The target was an MPN domain-containing protein from Sphingomonadales.

Target sequence: MIGSAFLTPLVEKLHTDALTREISATLFITPERRIVDTLVTEGEADMLILPLHRILARGIETGAHQIMLLHSHPSGDPRPSCQDVAATRRLCLHLRRRGLRLMDHIIVTRDHYFSFRANAML

Starting nanobody, numbered sequentially along the chain: QVQLVETGGGLVQAGGSLRLSCATSGFPFRLFTMGWYRQAPGKERELVASITGGGSTNYADSVKGRFTISRDNAKNTISLEMNSLKPDDTAVYYCNIGDLLGIGLQNWGQGTQVTVSS

Every structure and every outcome that follows was computed, not measured.

## Step 1: T33Y/G53D/N107W

We begin with the starting nanobody as our template, meaning the best design so far. Its T33 lay against target K13, its G53 grazed target H15, and its N107 rested on target R34 and I35, hydrogen-bonding to the I35 backbone. Placed in the template, T33Y/G53D/N107W shifted predicted binding very unfavorably. No reliable complex emerged, so the contacts cannot tell us why.

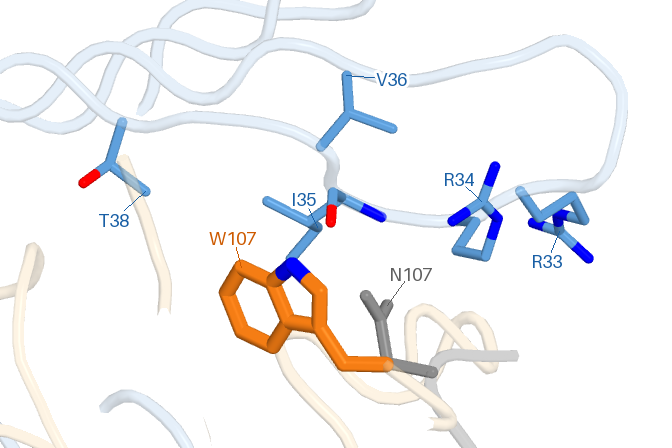
N107W near target R33, R34 and I35, with the old side chain gray, the new one orange and target residues blue. Only one of the repeated predictions is pictured each time, with dashes for its possible hydrogen bonds; only those that persist from model to model count as bonds in the text.

## Step 2: R30I/L100I/N107G

In CDR1, binder R30 formed a salt bridge with target E42. In CDR3, L100 touched target M68 and N107 held the I35 backbone. With R30I/L100I/N107G, the binder likely ranked far below the template. Its placement was again uncertain. Isoleucine cannot form a salt bridge and glycine has no side chain to hydrogen-bond, so either loss may have mattered.

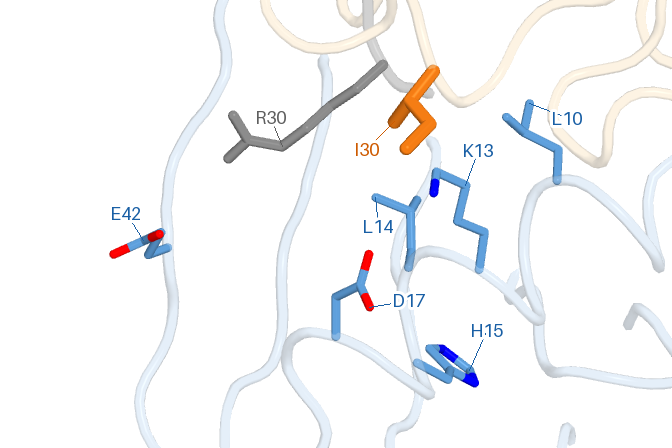
R30I with target K13, H15 and E42.

## Step 3: L31Y/T33W/N107W

Binder L31 brushed target H15, A18 and A25, while T33 and N107 sat as before. The predicted effect of L31Y/T33W/N107W on binding was strongly negative. The binder found no dependable position. The added rings may have been too bulky, and every variant so far had also given up N107.

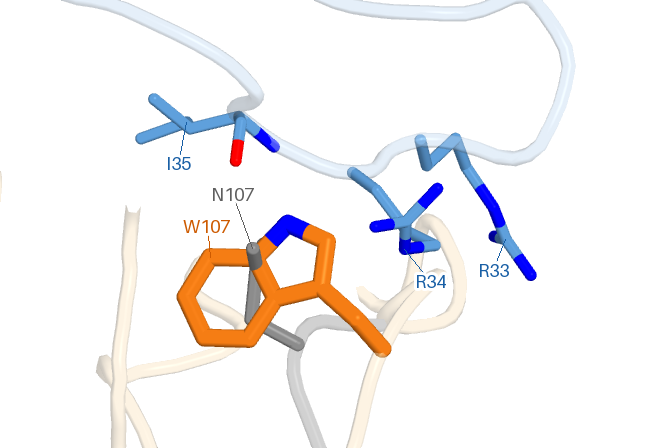
N107W laid onto the earlier pose, beside target R33, R34 and I35.

## Step 4: L101G/I103Y/L105F

In CDR3, L101 leaned on target I106, I103 on target R33 and M103, and L105 on target I35. L101G/I103Y/L105F shifted predicted binding favorably, and this design became the template.

The binder repositioned. Its Y103 lay against target M68, M103, D104 and I106 and hydrogen-bonded to D104. Its F105 covered target I29, I35 and M68, and L100 reached target L70, while G101 made only light contact. Tyrosine plausibly suited this spot by offering a ring to the nonpolar residues and a hydroxyl to the aspartate, though no replacement was tested alone.

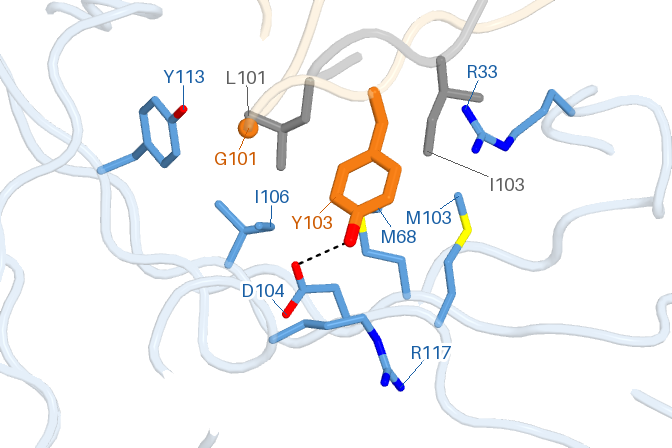
I103Y and L101G among target M68, M103, D104 and I106.

## Step 5: R30L/F105L/N107L

Binder R30 now only skimmed target L14, H15 and L19. F105 covered its nonpolar patch, and N107 still bonded to the target I35 backbone. With R30L/F105L/N107L, the binder likely ranked below the template.

The pose moved and L30 found no steady partner. L105 kept the patch and added target M103, but L107 merely grazed target I35. Leucine resembles asparagine in size but lacks its amide, so the missing hydrogen bond is a reasonable suspect.

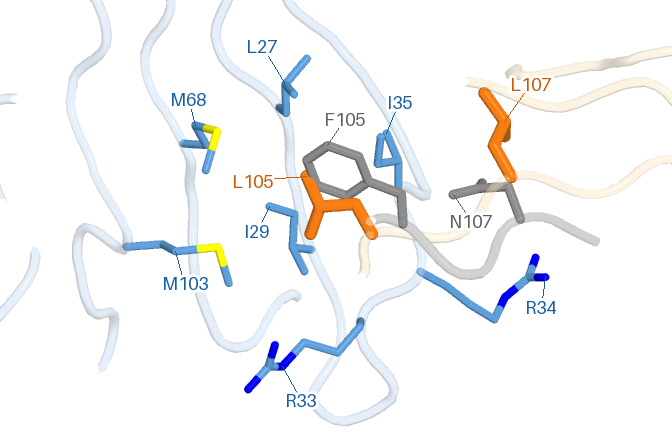
F105L and N107L with target I29, R34, I35 and M68.

## Step 6: Y103V/G104P/Q106D

Binder Y103 occupied the site around target M68 and D104. G104 brushed target R33, and Q106 lay against that arginine, bonded backbone to backbone. The predicted effect of Y103V/G104P/Q106D was negative.

In a shifted pose, V103 and P104 made backbone hydrogen bonds to target R33. Binder D106 formed a salt bridge with target R34, and D99 with R33. These apparently did not repay the loss of the tyrosine's contacts and of L100's hold on target L70.

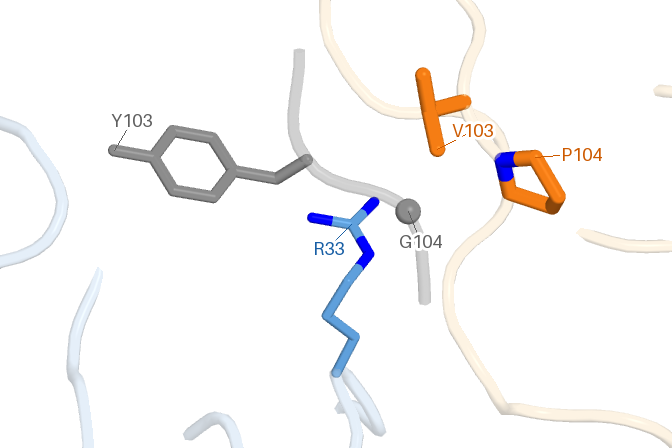
Y103V and G104P near target R33, with the old binder laid onto the new pose.

## Step 7: T52S/L100I/Q106D

In CDR2, T52 lightly touched target K13. Binder L100 rested on target L70, and Q106 on target R33. T52S/L100I/Q106D left predicted binding about where it was, and the template stayed.

S52 had no steady contact, I100 moved to target I106, and D106 kept the backbone bond to target R33 while adding one to R34. One nonpolar contact seems to have substituted for another, and a backbone bond need not depend on the side chain.

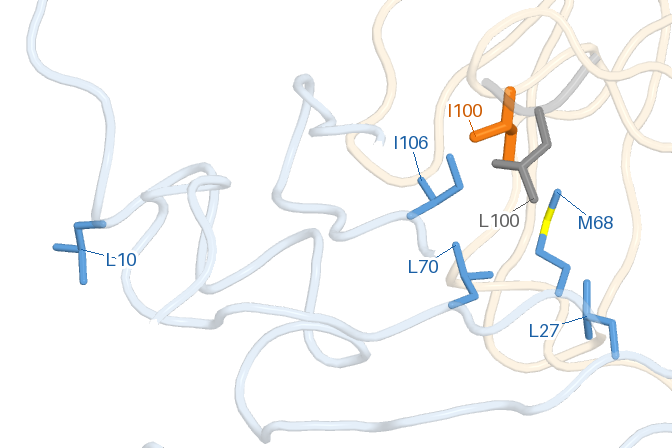
L100I among target M68, L70 and I106.

## Step 8: G101L/Y103P/Q106D

Binder G101 skimmed target I106 and Y113, Y103 bonded to target D104, and Q106 paired with target R33. With G101L/Y103P/Q106D, the binder likely ranked far below the template.

The pose shifted. L101 met target D104 and I106, and D106 lay against target R34, but P103 offered only a backbone bond to target R33. Proline probably could not fill the tyrosine's site and may have constrained the loop.

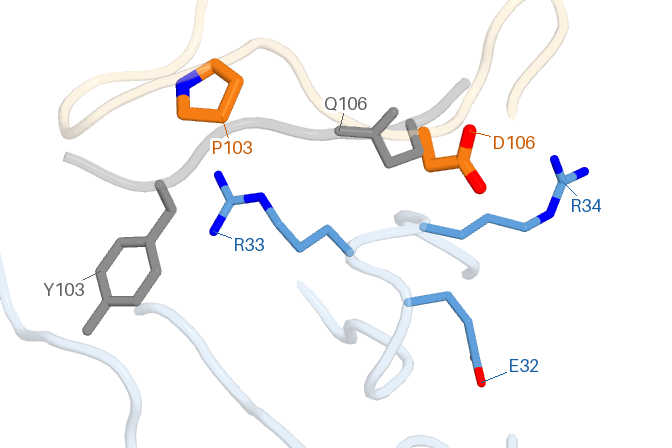
Y103P and Q106D by target E32, R33 and R34, with the old binder laid onto the new pose.

## Step 9: G101W/Y103K/N107Y

Binder G101 sat lightly by target I106, while Y103 and N107 hydrogen-bonded to target D104 and I35, respectively. The predicted effect of G101W/Y103K/N107Y was strongly negative. No trustworthy complex was obtained. Disturbing both hydrogen-bonding residues while adding a bulky tryptophan may have been too much for CDR3.

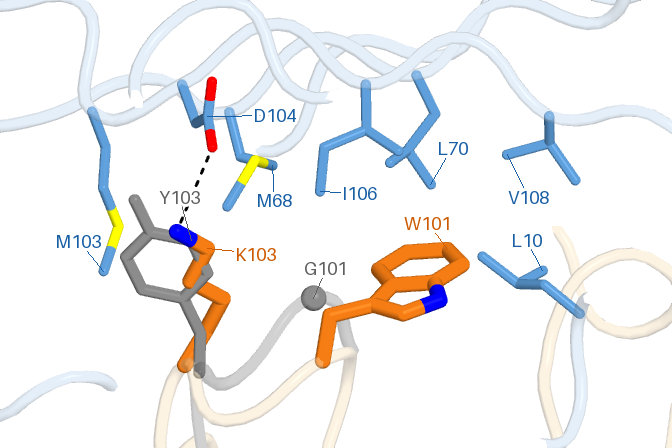
Y103K and G101W with target M68, D104 and I106.

## Step 10: T52L/L100T/G101P

Binder T52 grazed target K13, L100 contacted target L70, and G101 skimmed target I106 and Y113. T52L/L100T/G101P shifted predicted binding unfavorably.

The binder moved, and L52 had no lasting partner. P101 settled against target I106 and Y113, but T100 only brushed target M68, L70 and I106. Threonine is probably too short and polar for a surface that accepted leucine and isoleucine.

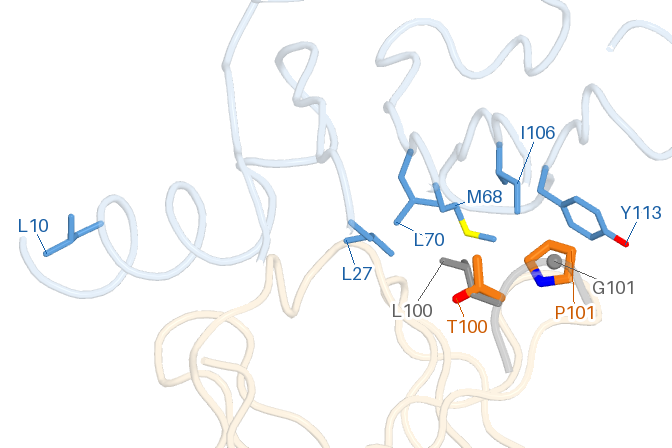
L100T and G101P with target L70, I106 and Y113.

## Step 11: S56D/Y103R/G104A

In CDR2, S56 hydrogen-bonded to target K13. Binder Y103 filled its usual site, and G104 brushed target R33. With S56D/Y103R/G104A, the binder likely ranked below the template.

In the altered pose, D56 lost steady contact, A104 still only brushed target R33, and R103 came close to that same arginine. Like-charge repulsion plausibly compounded the loss of the tyrosine.

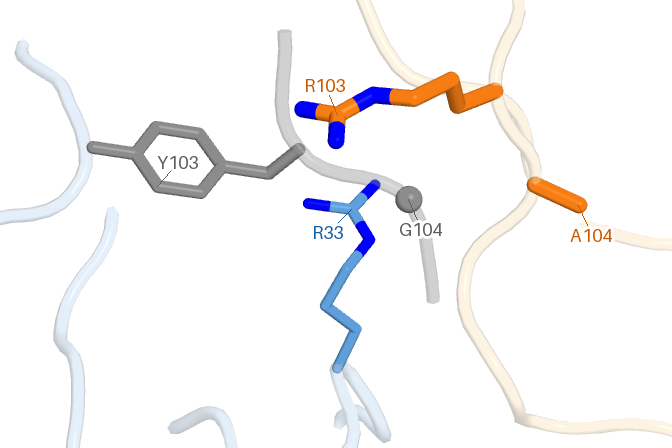
Y103R and G104A near target R33, with the old binder laid onto the new pose.

## Step 12: T52S/G53R/Q106D

Binder T52 and G53 both made only glancing contact with target K13, and Q106 paired with target R33. The predicted effect of T52S/G53R/Q106D was positive, giving us a new template.

R53 lay against target V108 and hydrogen-bonded to the backbone of target T109 and H112. S52 bonded to target D111, D106 kept its backbone pairing, and binder R30 and L31 gained target I23. Step 7 included T52S/Q106D without a gain, which points toward the arginine, although L100I clouds that comparison. Its long chain can cover nonpolar surface while its tip donates hydrogen bonds to backbone carbonyls.

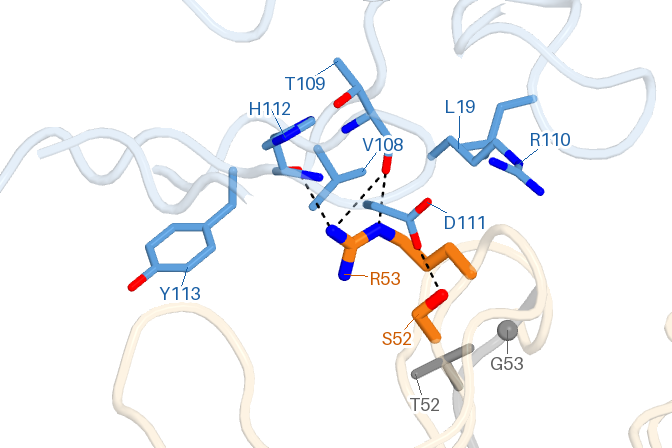
G53R and T52S with target V108, T109, D111 and H112.

## Step 13: F32L/G54F/D106I

Binder F32 rested on target L27 and L70, while G54 and D106 bonded backbone to backbone with target R110 and R33, respectively. F32L/G54F/D106I shifted predicted binding unfavorably.

I106 kept its backbone bond and added contact with target E32 and R34. However, L32 only grazed target L70, F54 touched target R110 without hydrogen bonding, and R53 lost target T109. Leucine may have underfilled the space at 32, while the new ring may have disturbed CDR2.

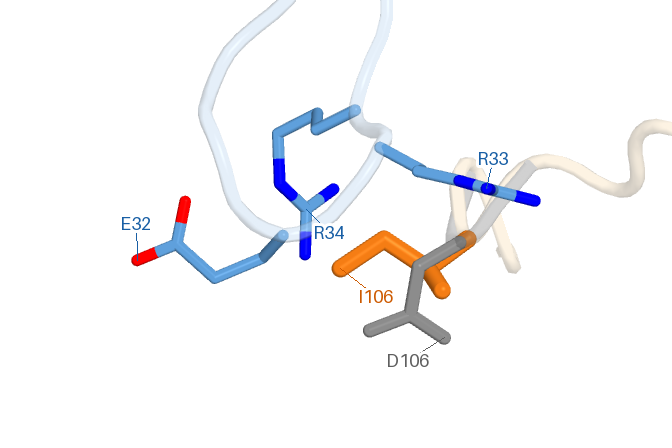
D106I beside target E32, R33 and R34.

## Step 14: G54Q/Y103V/G104E

Binder G54 paired with the target R110 backbone, Y103 bonded to target D104, and G104 skimmed target R33. With G54Q/Y103V/G104E, the binder likely ranked below the template.

Q54 still bonded to target R110, and E104 made a backbone bond to target R33. V103 retained target M68 and M103 but lost D104 and I106, presumably for want of reach and a hydroxyl. Binder R30 also lost its contacts with target I23 and E42.

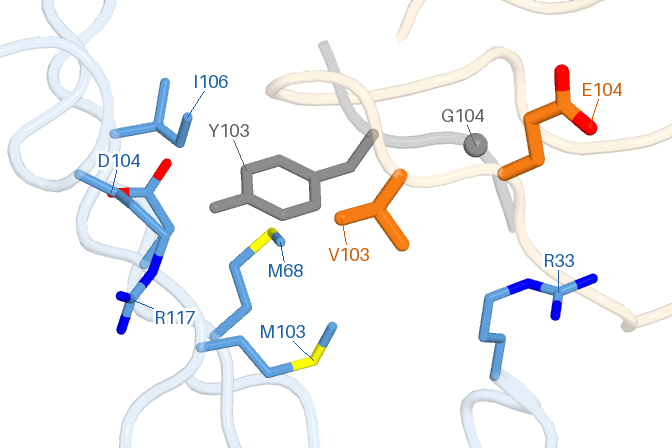
Y103V and G104E with target R33, M68, M103 and D104.

## Step 15: F32G/G101K/N107Y

Binder F32 covered target L27 and L70, G101 brushed target I106 and Y113, and N107 held the target I35 backbone. The predicted effect of F32G/G101K/N107Y was strongly negative. The binder could not be placed reliably. Removing a ring from one nonpolar surface, bringing charge to another and replacing the asparagine could each have contributed.

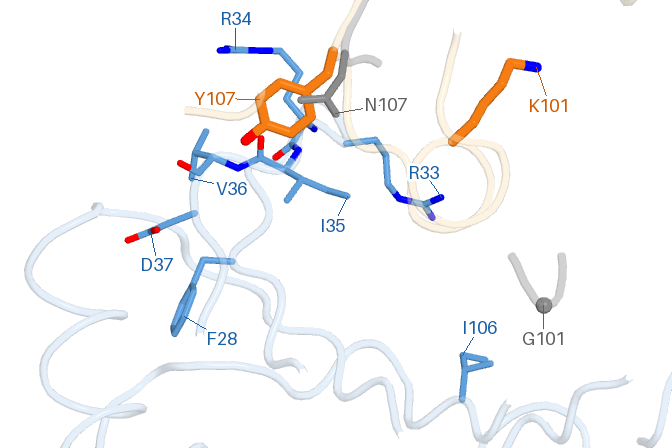
N107Y and G101K laid onto the earlier pose, near target R34, I35 and I106.

## Step 16: R30G/G104Q/F105M

Binder R30 touched target I23 and formed a salt bridge with target E42. G104 grazed target R33, and F105 covered target I29, I35 and M68. R30G/G104Q/F105M shifted predicted binding favorably and was carried forward as the template.

G30 and Q104 made only light contacts, and M105 kept just target I35, so the replaced residues do not explain the gain. Elsewhere, binder L31 moved from target I23 to A18, and R53 added contact and a backbone bond with target R110. Perhaps CDR2 seated better. The salt bridge was evidently dispensable here.

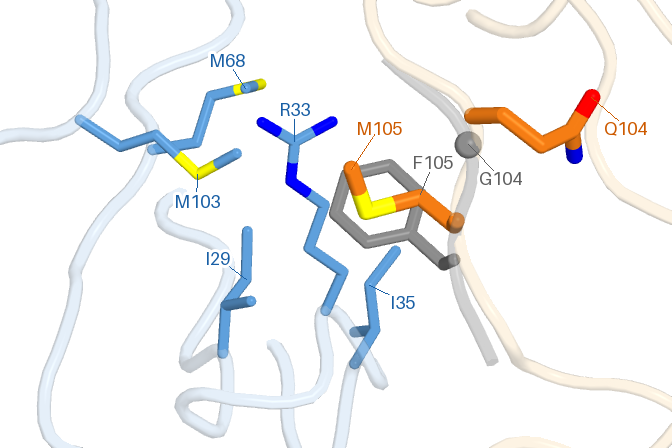
F105M and G104Q with target I29, R33, I35 and M68.

## Step 17: G30R/R53G/M105F

Binder G30 skimmed target H15, A18 and L19, and M105 touched target I35. R53 lay along target L19, V108 and R110, bonding to the backbone of T109, R110 and H112. With G30R/R53G/M105F, the binder likely ranked far below the template.

The pose shifted. F105 regained its patch, but R30 and G53 had no steady contacts, and S52 lost target D111. Since R30 and F105 had both served in earlier templates, losing R53 is the likeliest cause.

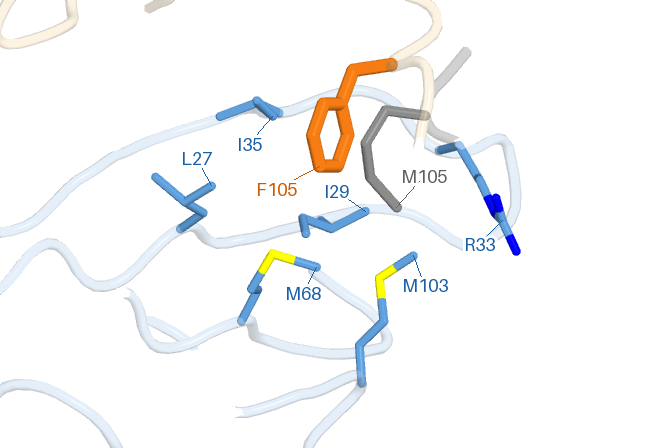
M105F among target I29, I35 and M68.

## What the target wants

The best design came from step 16 and carried R30G/T52S/G53R/L101G/I103Y/G104Q/L105M/Q106D. It was predicted to bind far better than the start, with a confidently modelled interface.

Final sequence: QVQLVETGGGLVQAGGSLRLSCATSGFPFGLFTMGWYRQAPGKERELVASISRGGSTNYADSVKGRFTISRDNAKNTISLEMNSLKPDDTAVYYCNIGDLGGYQMDNWGQGTQVTVSS

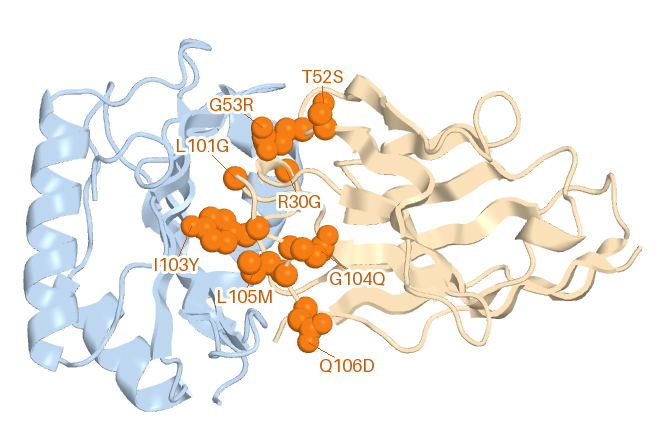
The final complex, with the target pale blue, the binder pale orange and the side chains that differ from the start as orange spheres.

Replacements always came in groups, so these lessons are inferences. In CDR2, the predictions favor arginine at 53 to grip the target stretch from V108 to H112, supported by serines at 52 and 56 facing target D111 and glycine at 54. In CDR3, they favor tyrosine at 103 between target M68 and D104, and asparagine at 107 against the target I35 backbone. Every variant that replaced Y103 or N107 fared worse.

They also favor nonpolar cover: phenylalanine at binder 32 over target L27 and L70, leucine or isoleucine at 100 near target L70 and I106, and a hydrophobic residue such as methionine at 105 over target I35. Glycine served at binder 30 and 101, and 106 held target R33 through its backbone with varied side chains.

The predictions argue against shrinking binder 32 or 53, making 100 polar, putting positive charge at 103 near target R33, and trading the hydrogen bond at 107 for bulk.